# Substitutions in a minibinder against a bacterial STAS domain protein

We began with a helical minibinder of 83 residues, its third helix resting against a largely helical surface of the target, a bacterial STAS domain-containing protein. The structures and binding changes described here were predicted by a computational model, not observed in experiments.

Target sequence: MSLKTRNKDGILIFDIDGDDLATFKDDLRIIIEEAAKKTNKIIINLKELQNINSHLIGVISSSKRMLSGLHGDLVVINASEKIQNIFKVVHLDKIIKITTSESEAVSYLKKI

Starting design: SRFEDIKKIYEAAVKLYKAIYEIVKKKGMEKDPEAQRILAKLKKIIRRLKELLAAGDSDYDDEIEDLILDFIDIFGRADEVVN

This is the structural model for those sequences.
């Protein structure tokens, strides 16, 4: 069983849902952080995620830090209003690009 | 403001350090490598945030973002230690 991924013009897209959080647990960090070392442009799609946990928020944070060091970026797409509010509480909304459009995220990442 | 953001993260980092330290002692995990890494990293974050607060507003925007990202990462990793 593997984490759902897509590739669009060299941009790796992770489609994460609640079952993935339960199934991969600690491996989720390993999978995403290892991908961040191989590509500098990642999209985290939270369309199917109702509840985020501190582990995934931490993984997103460390992955953004890694990608910035590689002159790339991480974009979060389709986060619910609830999850966006959590990002605001921890100030991630001012550091990480968050959008509801996969095409906008792809266009943004291709330009950097 | 940026200064208020630094202050909030500093206070949160100090609280987290104290909480993790007590849990590590309570569980007898003082020699656990991940627990040691978490406490050491938090101490470095706290030290640097304290320095930035003492300096006041400055041109450290990139470092502040890195510190916020590092703190959020450590917070997520600490979840594994306290389970």
């Amino acid at each position: 069983m593997s984490l759902k991924t897509r590739n669009k013009d060299g941009i790796l897209i992770f489609d994460i849902d609640g079952d993935d959080l339960a199934t991969f647990k600690d491996d989720l960090r390993i999978i995403i952080e290892e991908a961040a070392k191989k590509t500098n442009k990642i999209i985290i799609n939270l369309k199917e995620l109702q509840n985020i946990n501190s582990h995934l928020i931490g993984v997103i944070s460390s992955s953004k830090r890694m990608l910035s060091g590689l002159h790339g970026d991480l974009v979060v797409i389709n986060a619910s209003e609830k999850i966006q509010n959590i990002f605001k509480v921890v100030h991630l909304d001012k550091i990480i690009k968050i959008t509801t459009s996969e095409s906008e995220a792809v266009s943004y990442l291709k330009k950097i | 403001s940026r200064f208020e953001d630094i202050k909030k993260i500093y206070e949160a980092a100090v609280k987290l350090y104290k909480a993790i330290y007590e849990i590590v002692k309570k569980k007898g995990m003082e020699k656990d490598p991940e627990a040691q890494r978490i406490l050491a990293k938090l101490k470095k974050i706290i030290r640097r945030l304290k320095e930035l607060l003492a300096a006041g507003d400055s041109d450290y925007d990139d470092e502040i973002e890195d510190l916020i990202l590092d703190f959020i990462d450590i917070f997520g990793r600490a979840d594994e230690v306290v389970n």

The binder's Ile68, Leu69 and Ile72 covered a patch that included the target's Ile57, Ser61, Val90, Leu92 and Ile95, while binder Phe75 lay against target Ser54. Around them, binder Asp66 and Asp70 formed salt bridges with target Arg65, and binder Asp73 formed one with target Arg29. Each mutant was made from, and compared with, the best design so far, which we call the current lead.

1. In the A78E mutant, interaction with the target was predicted to be strongly disfavoured. Ala78, in the binder's third helix, had made no lasting contact, and with glutamate there the binder could not be placed reliably. The contacts offered no explanation, and the starting design remained the lead.

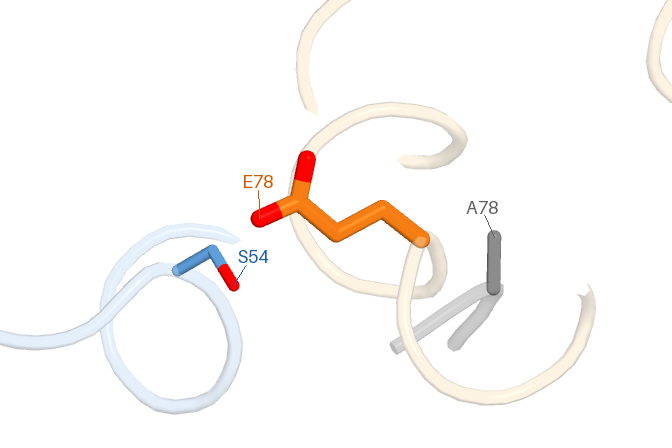
A78E near target Ser54, with the old side chain in gray, the new one in orange and the target in blue. In every panel, a dashed line is a polar contact in that particular model; some don't hold up in repeat predictions, and the text doesn't count them.

2. Next came F75L, which appeared to enhance modelled binding. Phenylalanine in the third helix had rested on target Ser54, whereas the smaller leucine only grazed it. Perhaps a less bulky hydrophobic group fitted this spot more easily, although no new contact accounted for the gain. This mutant became the current lead.

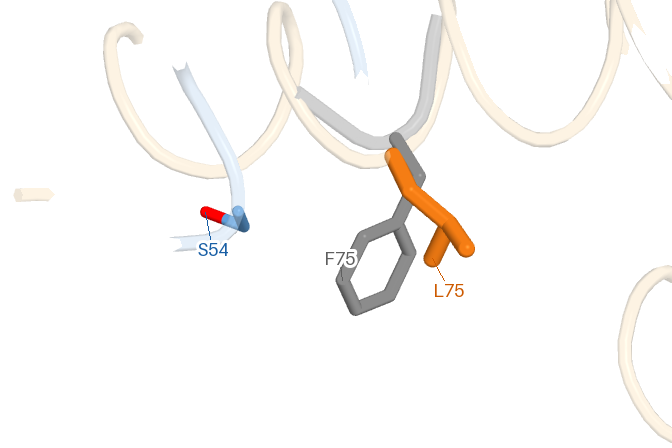
F75L beside target Ser54.

3. D73L greatly weakened predicted binding. The binder's Asp73 had paired with target Arg29 and leaned on target Ser62, and the mutant had no dependable pose. Leucine cannot form a salt bridge, so losing that charge pair was a plausible cause. Aspartate stayed.

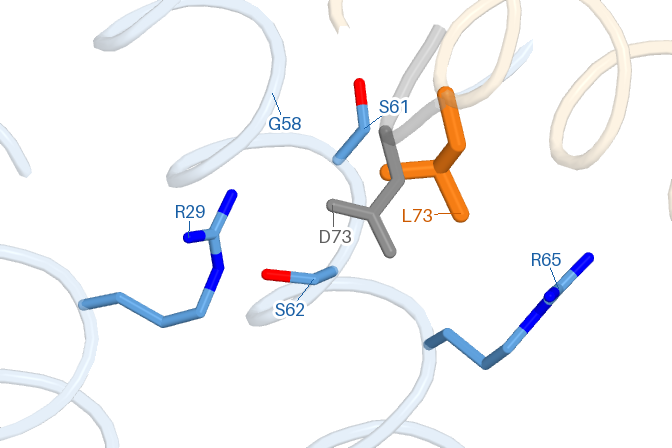
D73L among target Arg29, Ser62 and Arg65.

4. With L69R, the computed interaction was heavily disfavoured. Binder Leu69 had nestled against the target's Ser61, Lys64, Arg65 and Ile95, with a backbone hydrogen bond to Ser61. Arginine left the binder's placement uncertain, probably because it brought positive charge beside two basic residues and removed a hydrophobic anchor. It was dropped.

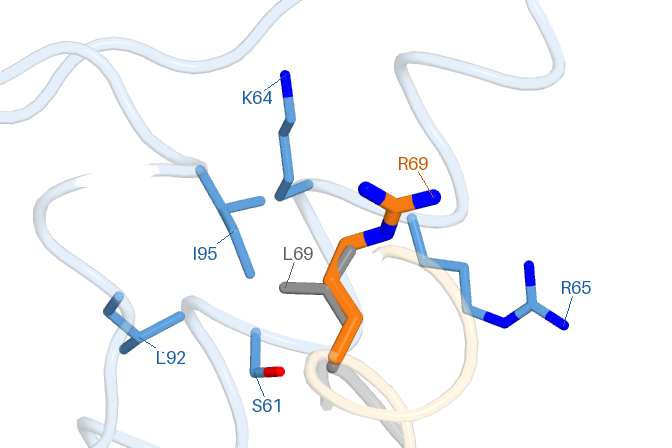
L69R laid onto the earlier design's pose, near target Ser61, Lys64, Arg65 and Ile95.

5. Modelled together, D5N and R77Q appeared to impair binding severely. Asp5, in the binder's first helix, had touched target His91 and formed a salt bridge with target Lys94. Binder Arg77 had sat against target Arg29 despite their like charges. No reliable pose emerged; the missing acid may have mattered, but neither substitution was isolated. The lead stood.

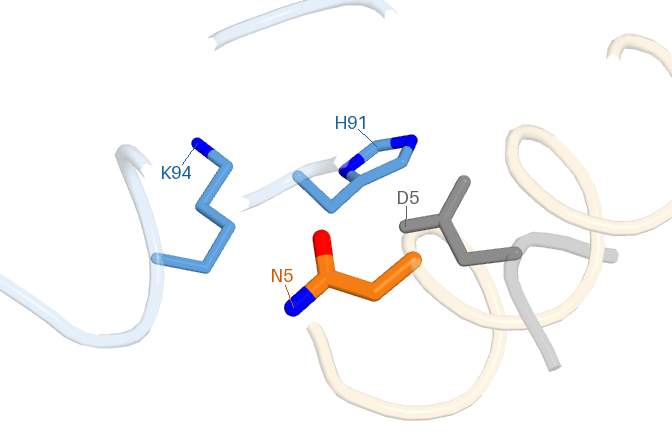
D5N beside target His91 and Lys94.

6. K8E with L69F improved predicted binding. In the first helix, Lys8 had lacked a steady partner, but Glu8 formed a salt bridge with target Lys94. Binder Phe69 kept leucine's packing partners, though not its hydrogen bond. The binder also shifted, bringing its Asp5 and Ile68 against target Lys94 and its Leu75 against target Val90, while giving up some packing on the target's Arg65 and Ile57. Both substitutions were carried forward.

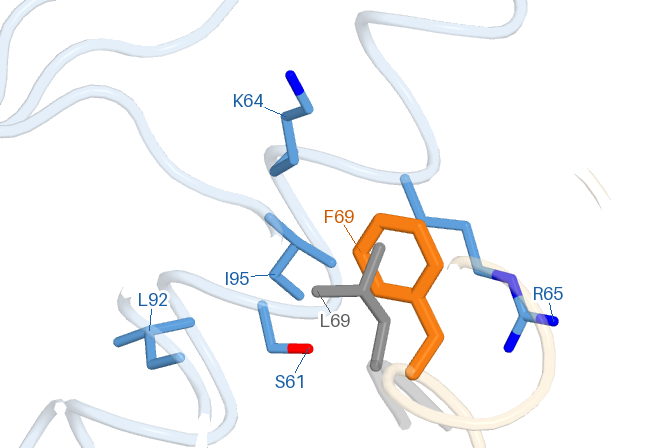
L69F among target Ser61, Lys64, Arg65 and Ile95.

7. In the E65W mutant, interaction was expected to be strongly disfavoured. Glu65, in the binder's third helix, had lain against target Ile95, and with tryptophan the model found no convincing arrangement. The large ring may have been hard to accommodate, even beside a hydrophobic partner. Glutamate was retained.

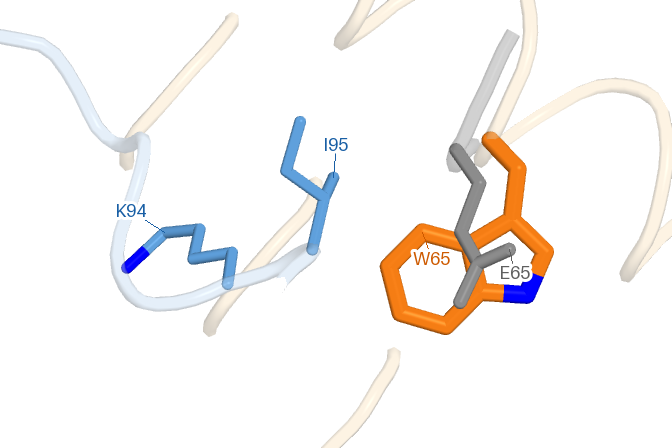
E65W near target Lys94 and Ile95.

8. The pair R2Q and D57E appeared to impair binding in the model. Neither binder position, one in the first helix and the other in a loop, held a steady contact before or after, so the contacts left this loss unexplained. Neither substitution was kept.

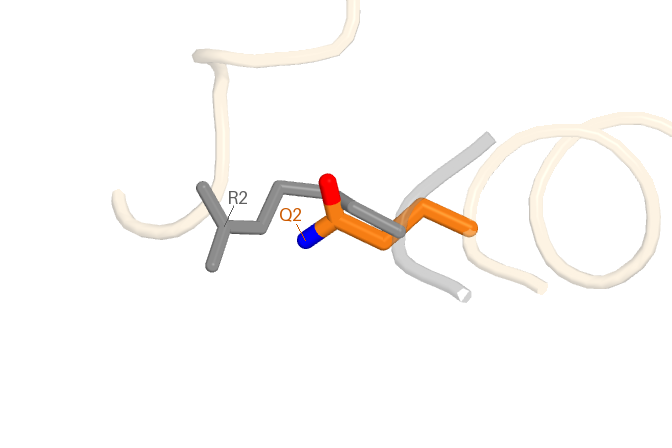
R2Q, with no target residue close enough to be drawn.

9. F69L sharply weakened computed binding. The restored leucine still met the target's Ser61, Arg65 and Ile95 but missed Lys64. New salt bridges, from binder Asp5 to target Lys94 and from binder Glu65 to target Lys64, did not compensate. Because Glu8 remained in the binder, this reversal showed that phenylalanine contributed in its own right, and it stayed.

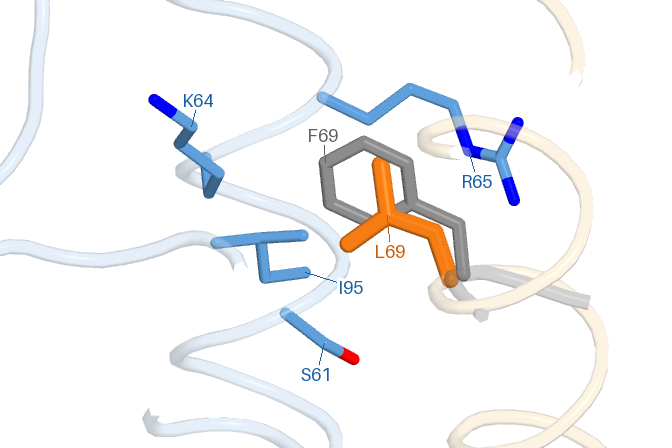
F69L among target Ser61, Lys64, Arg65 and Ile95.

10. With I72M, the predicted interaction was far less favourable. Binder Ile72 had been seated against the target's Ser61 and Leu92, whereas the methionine mutant could not be positioned with confidence. Hydrophobicity alone seemed insufficient here; a flexible, unbranched chain may have fitted less well than a branched one. The lead was unchanged.

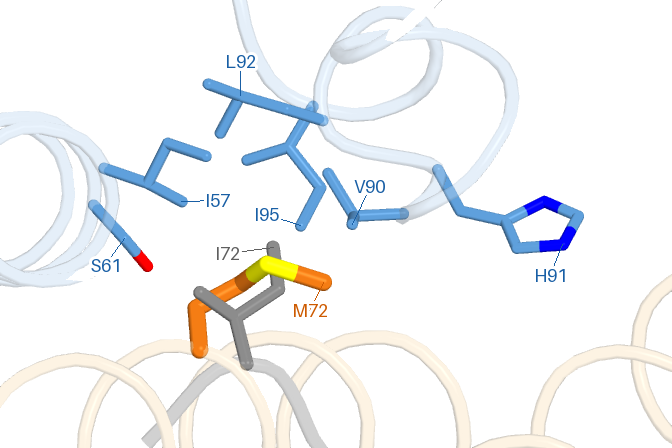
I72M near target Ser61, Val90, Leu92 and Ile95.

11. When F69M and D79E were modelled, they appeared to impair binding. Binder Met69 reached the target's Arg65 and Ile95 but lost Ser61 and Lys64. Further along the third helix, Glu79 preserved aspartate's hydrogen bond to target Ser54 but not its packing. Either loss could have contributed, and both substitutions were discarded.

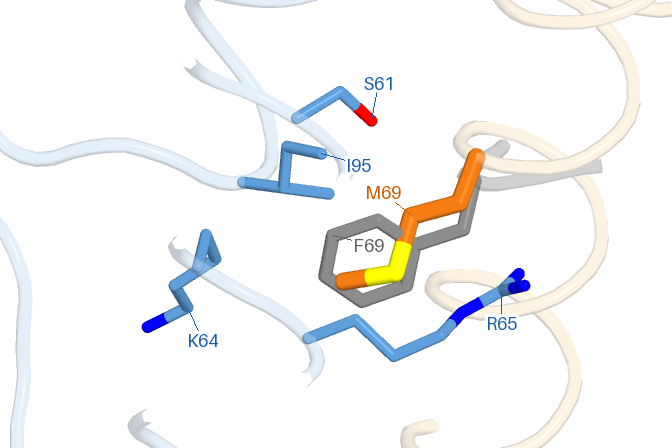
F69M among target Ser61, Lys64, Arg65 and Ile95.

12. F71Y improved predicted binding. Binder Phe71 had pressed against target His91, while tyrosine only brushed that residue and its neighbour Val90. Binder Glu8 gained packing on target Lys94, and binder Ile72 on target Ile95, as the binder's Glu65 and Ile68 lost contacts. The added hydroxyl may have suited this partly polar edge, or the surrounding adjustments may have helped. This became the current lead.

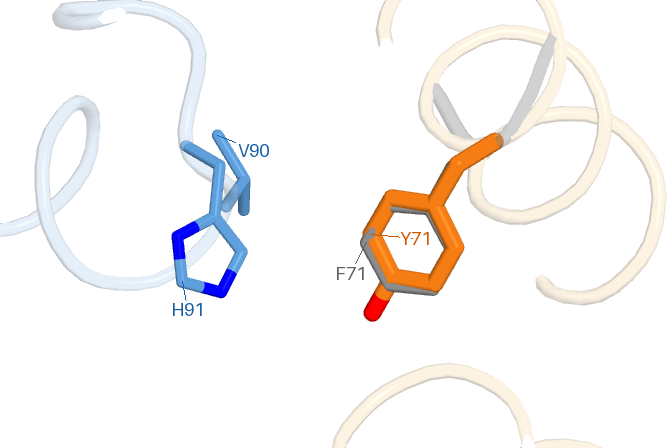
F71Y beside target Val90 and His91.

13. With I9S and E65V together, interaction was computed to be strongly disfavoured. Ile9, in the first helix, had supported the target's His91 and Lys94, which the small, polar serine scarcely reached. Binder Glu8 also lost its packing on Lys94. Position 65 only skimmed target Ile95 before and after, so I9S seemed the likelier cause, although it was not tested alone. The lead held.

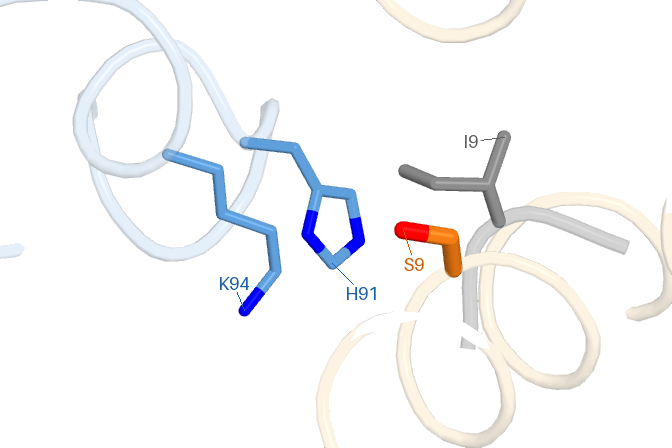
I9S beside target His91 and Lys94.

14. F69L, now modelled in the lead carrying Tyr71, appeared to impair binding again. Leucine once more missed target Lys64, and target Ile95 traded its contact with binder Ile72 for one with binder Glu65. The broad aromatic ring apparently spanned this site better than leucine did, and it was retained.

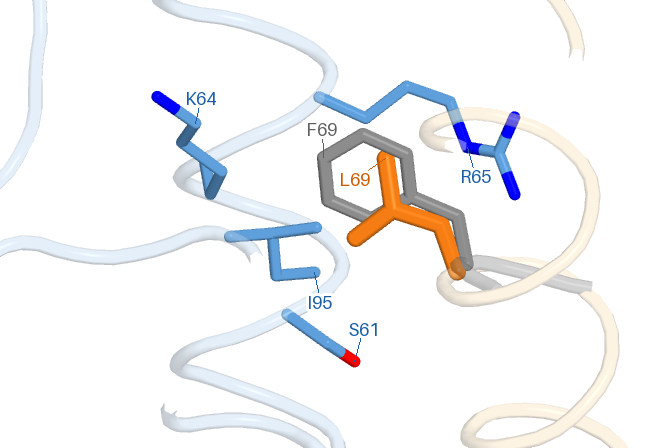
F69L near target Ser61, Lys64, Arg65 and Ile95.

15. S58K with I72L strengthened predicted binding. Binder position 58, in a loop, had no steady contact in either form. Leu72 kept isoleucine's contacts with the target's Leu92 and Ile95 and added Ser61 and Val90. Binder Tyr71 gained a hydrogen bond to the backbone of target Val90, and the binder's Glu8 and Leu75 gained packing, although its Asp79 lost the hydrogen bond to target Ser54. A better fit of leucine was plausible but not isolated. Both substitutions entered the lead.

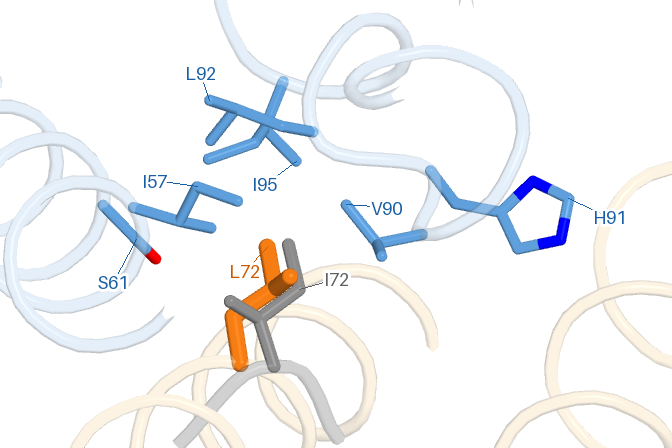
I72L among target Ser61, Val90, Leu92 and Ile95.

16. With R2Q alone, the modelled interaction was heavily disfavoured. In this lead, binder Arg2 made a hydrogen bond to the backbone of target Lys94, whereas the shorter glutamine found no stable partner. The binder also lost Ile9's packing on Lys94 and Tyr71's hydrogen bond, suggesting that arginine helped hold this edge in place. Arginine stayed.

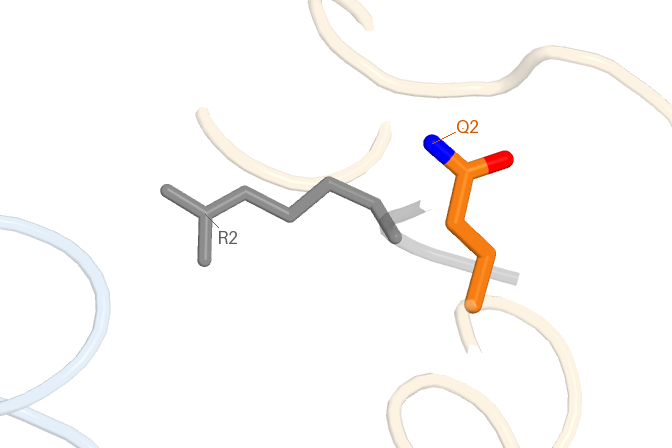
R2Q, with the old binder laid onto the new pose and no target residue close enough to be drawn.

17. A12L and A78E, modelled as a pair, appeared to impair binding greatly. Binder Ala12 had grazed target His91, and leucine added only glancing contact with the target's Val89 and Val90. Binder Glu78 just reached target Ser54, which alanine had not steadily touched. Despite gains around His91, the binder's Arg2, Asp5 and Glu8 each lost an interaction with target Lys94, a possible reason for the decline. The pair was rejected.

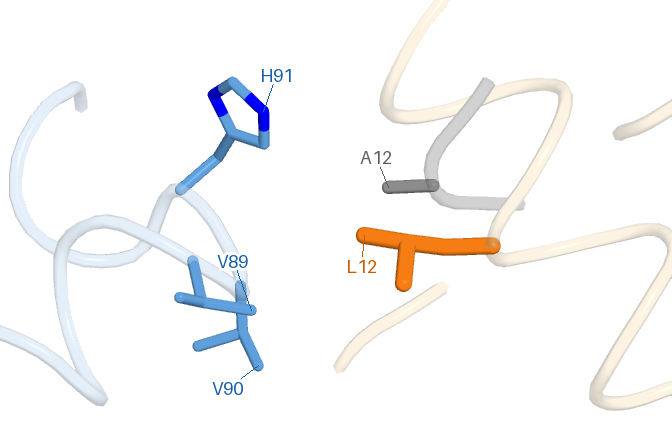
A12L near target Val89, Val90 and His91.

18. E51A with A78E greatly weakened expected binding. Position 51, in the binder's second helix, had no lasting contact either way, and Glu78 again merely brushed target Ser54. The hydrogen bonds from binder Arg2 and Tyr71 disappeared, as did binder Ile9's packing on target Lys94. Having fared badly alone, A78E was the natural suspect, but its local contacts did not reveal why. The lead remained.

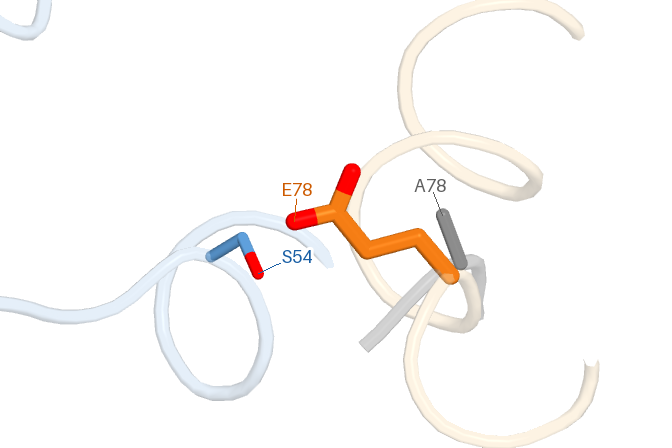
A78E beside target Ser54.

19. In the mutant combining E8R and I9L, interaction was predicted to be strongly disfavoured. Binder Arg8 lost glutamate's salt bridge with target Lys94 and hardly met target His91, while binder Leu9 kept His91 but let go of Lys94. The hydrogen bonds from binder Arg2 and Tyr71 were lost too. Charge repulsion and altered shape could both have played a part, and neither substitution was kept.

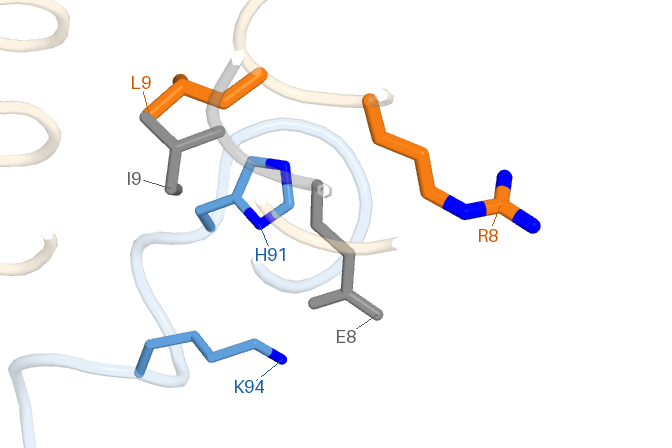
I9L and E8R beside target His91 and Lys94.

The best design was therefore mutant 15, which carried K8E, S58K, L69F, F71Y, I72L and F75L. It was predicted to bind far better than the starting design, with a confidently modelled interface.

Final design: SRFEDIKEIYEAAVKLYKAIYEIVKKKGMEKDPEAQRILAKLKKIIRRLKELLAAGDKDYDDEIEDLIFDYLDILGRADEVVN

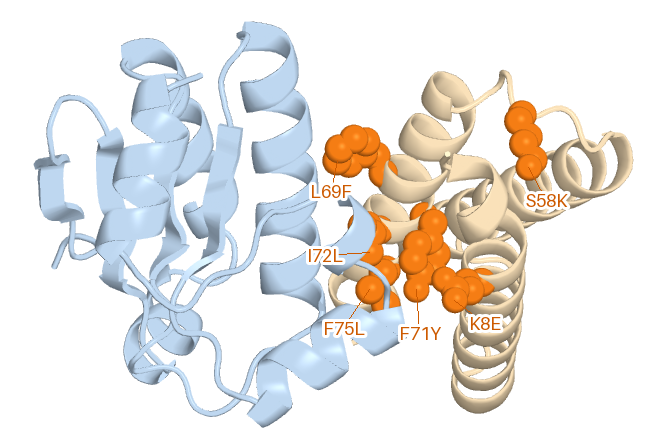
The final complex, with the target in pale blue, the binder in pale orange and side chains that differ from the start as orange spheres.

So what did this target want? At the centre, the predictions favoured hydrophobic side chains of particular shapes on the binder's third helix. These were an aromatic Phe69 across the target's Ser61, Lys64, Arg65 and Ile95, a branched Leu72 against its Val90 and Leu92, Ile68 on its Ile95, and the modestly sized Leu75 by its Ser54. Alongside them, binder Tyr71 supplied a hydrogen bond to the target backbone.

Around that centre, the predictions favoured acids facing the target's basic residues: binder Asp66 and Asp70 at Arg65, and binder Asp5 and Glu8 at Lys94. The binder's long Arg2 and hydrophobic Ile9 completed the hold on Lys94. Its Asp73 was also preferred to leucine, although the early salt bridge was absent from the final interface.

The predictions argued against positive charge or a smaller side chain at binder position 69, methionine at 72, tryptophan at 65 and glutamate at 78. They also consistently disfavoured mutants that loosened the first helix from target Lys94, even when new contacts formed elsewhere.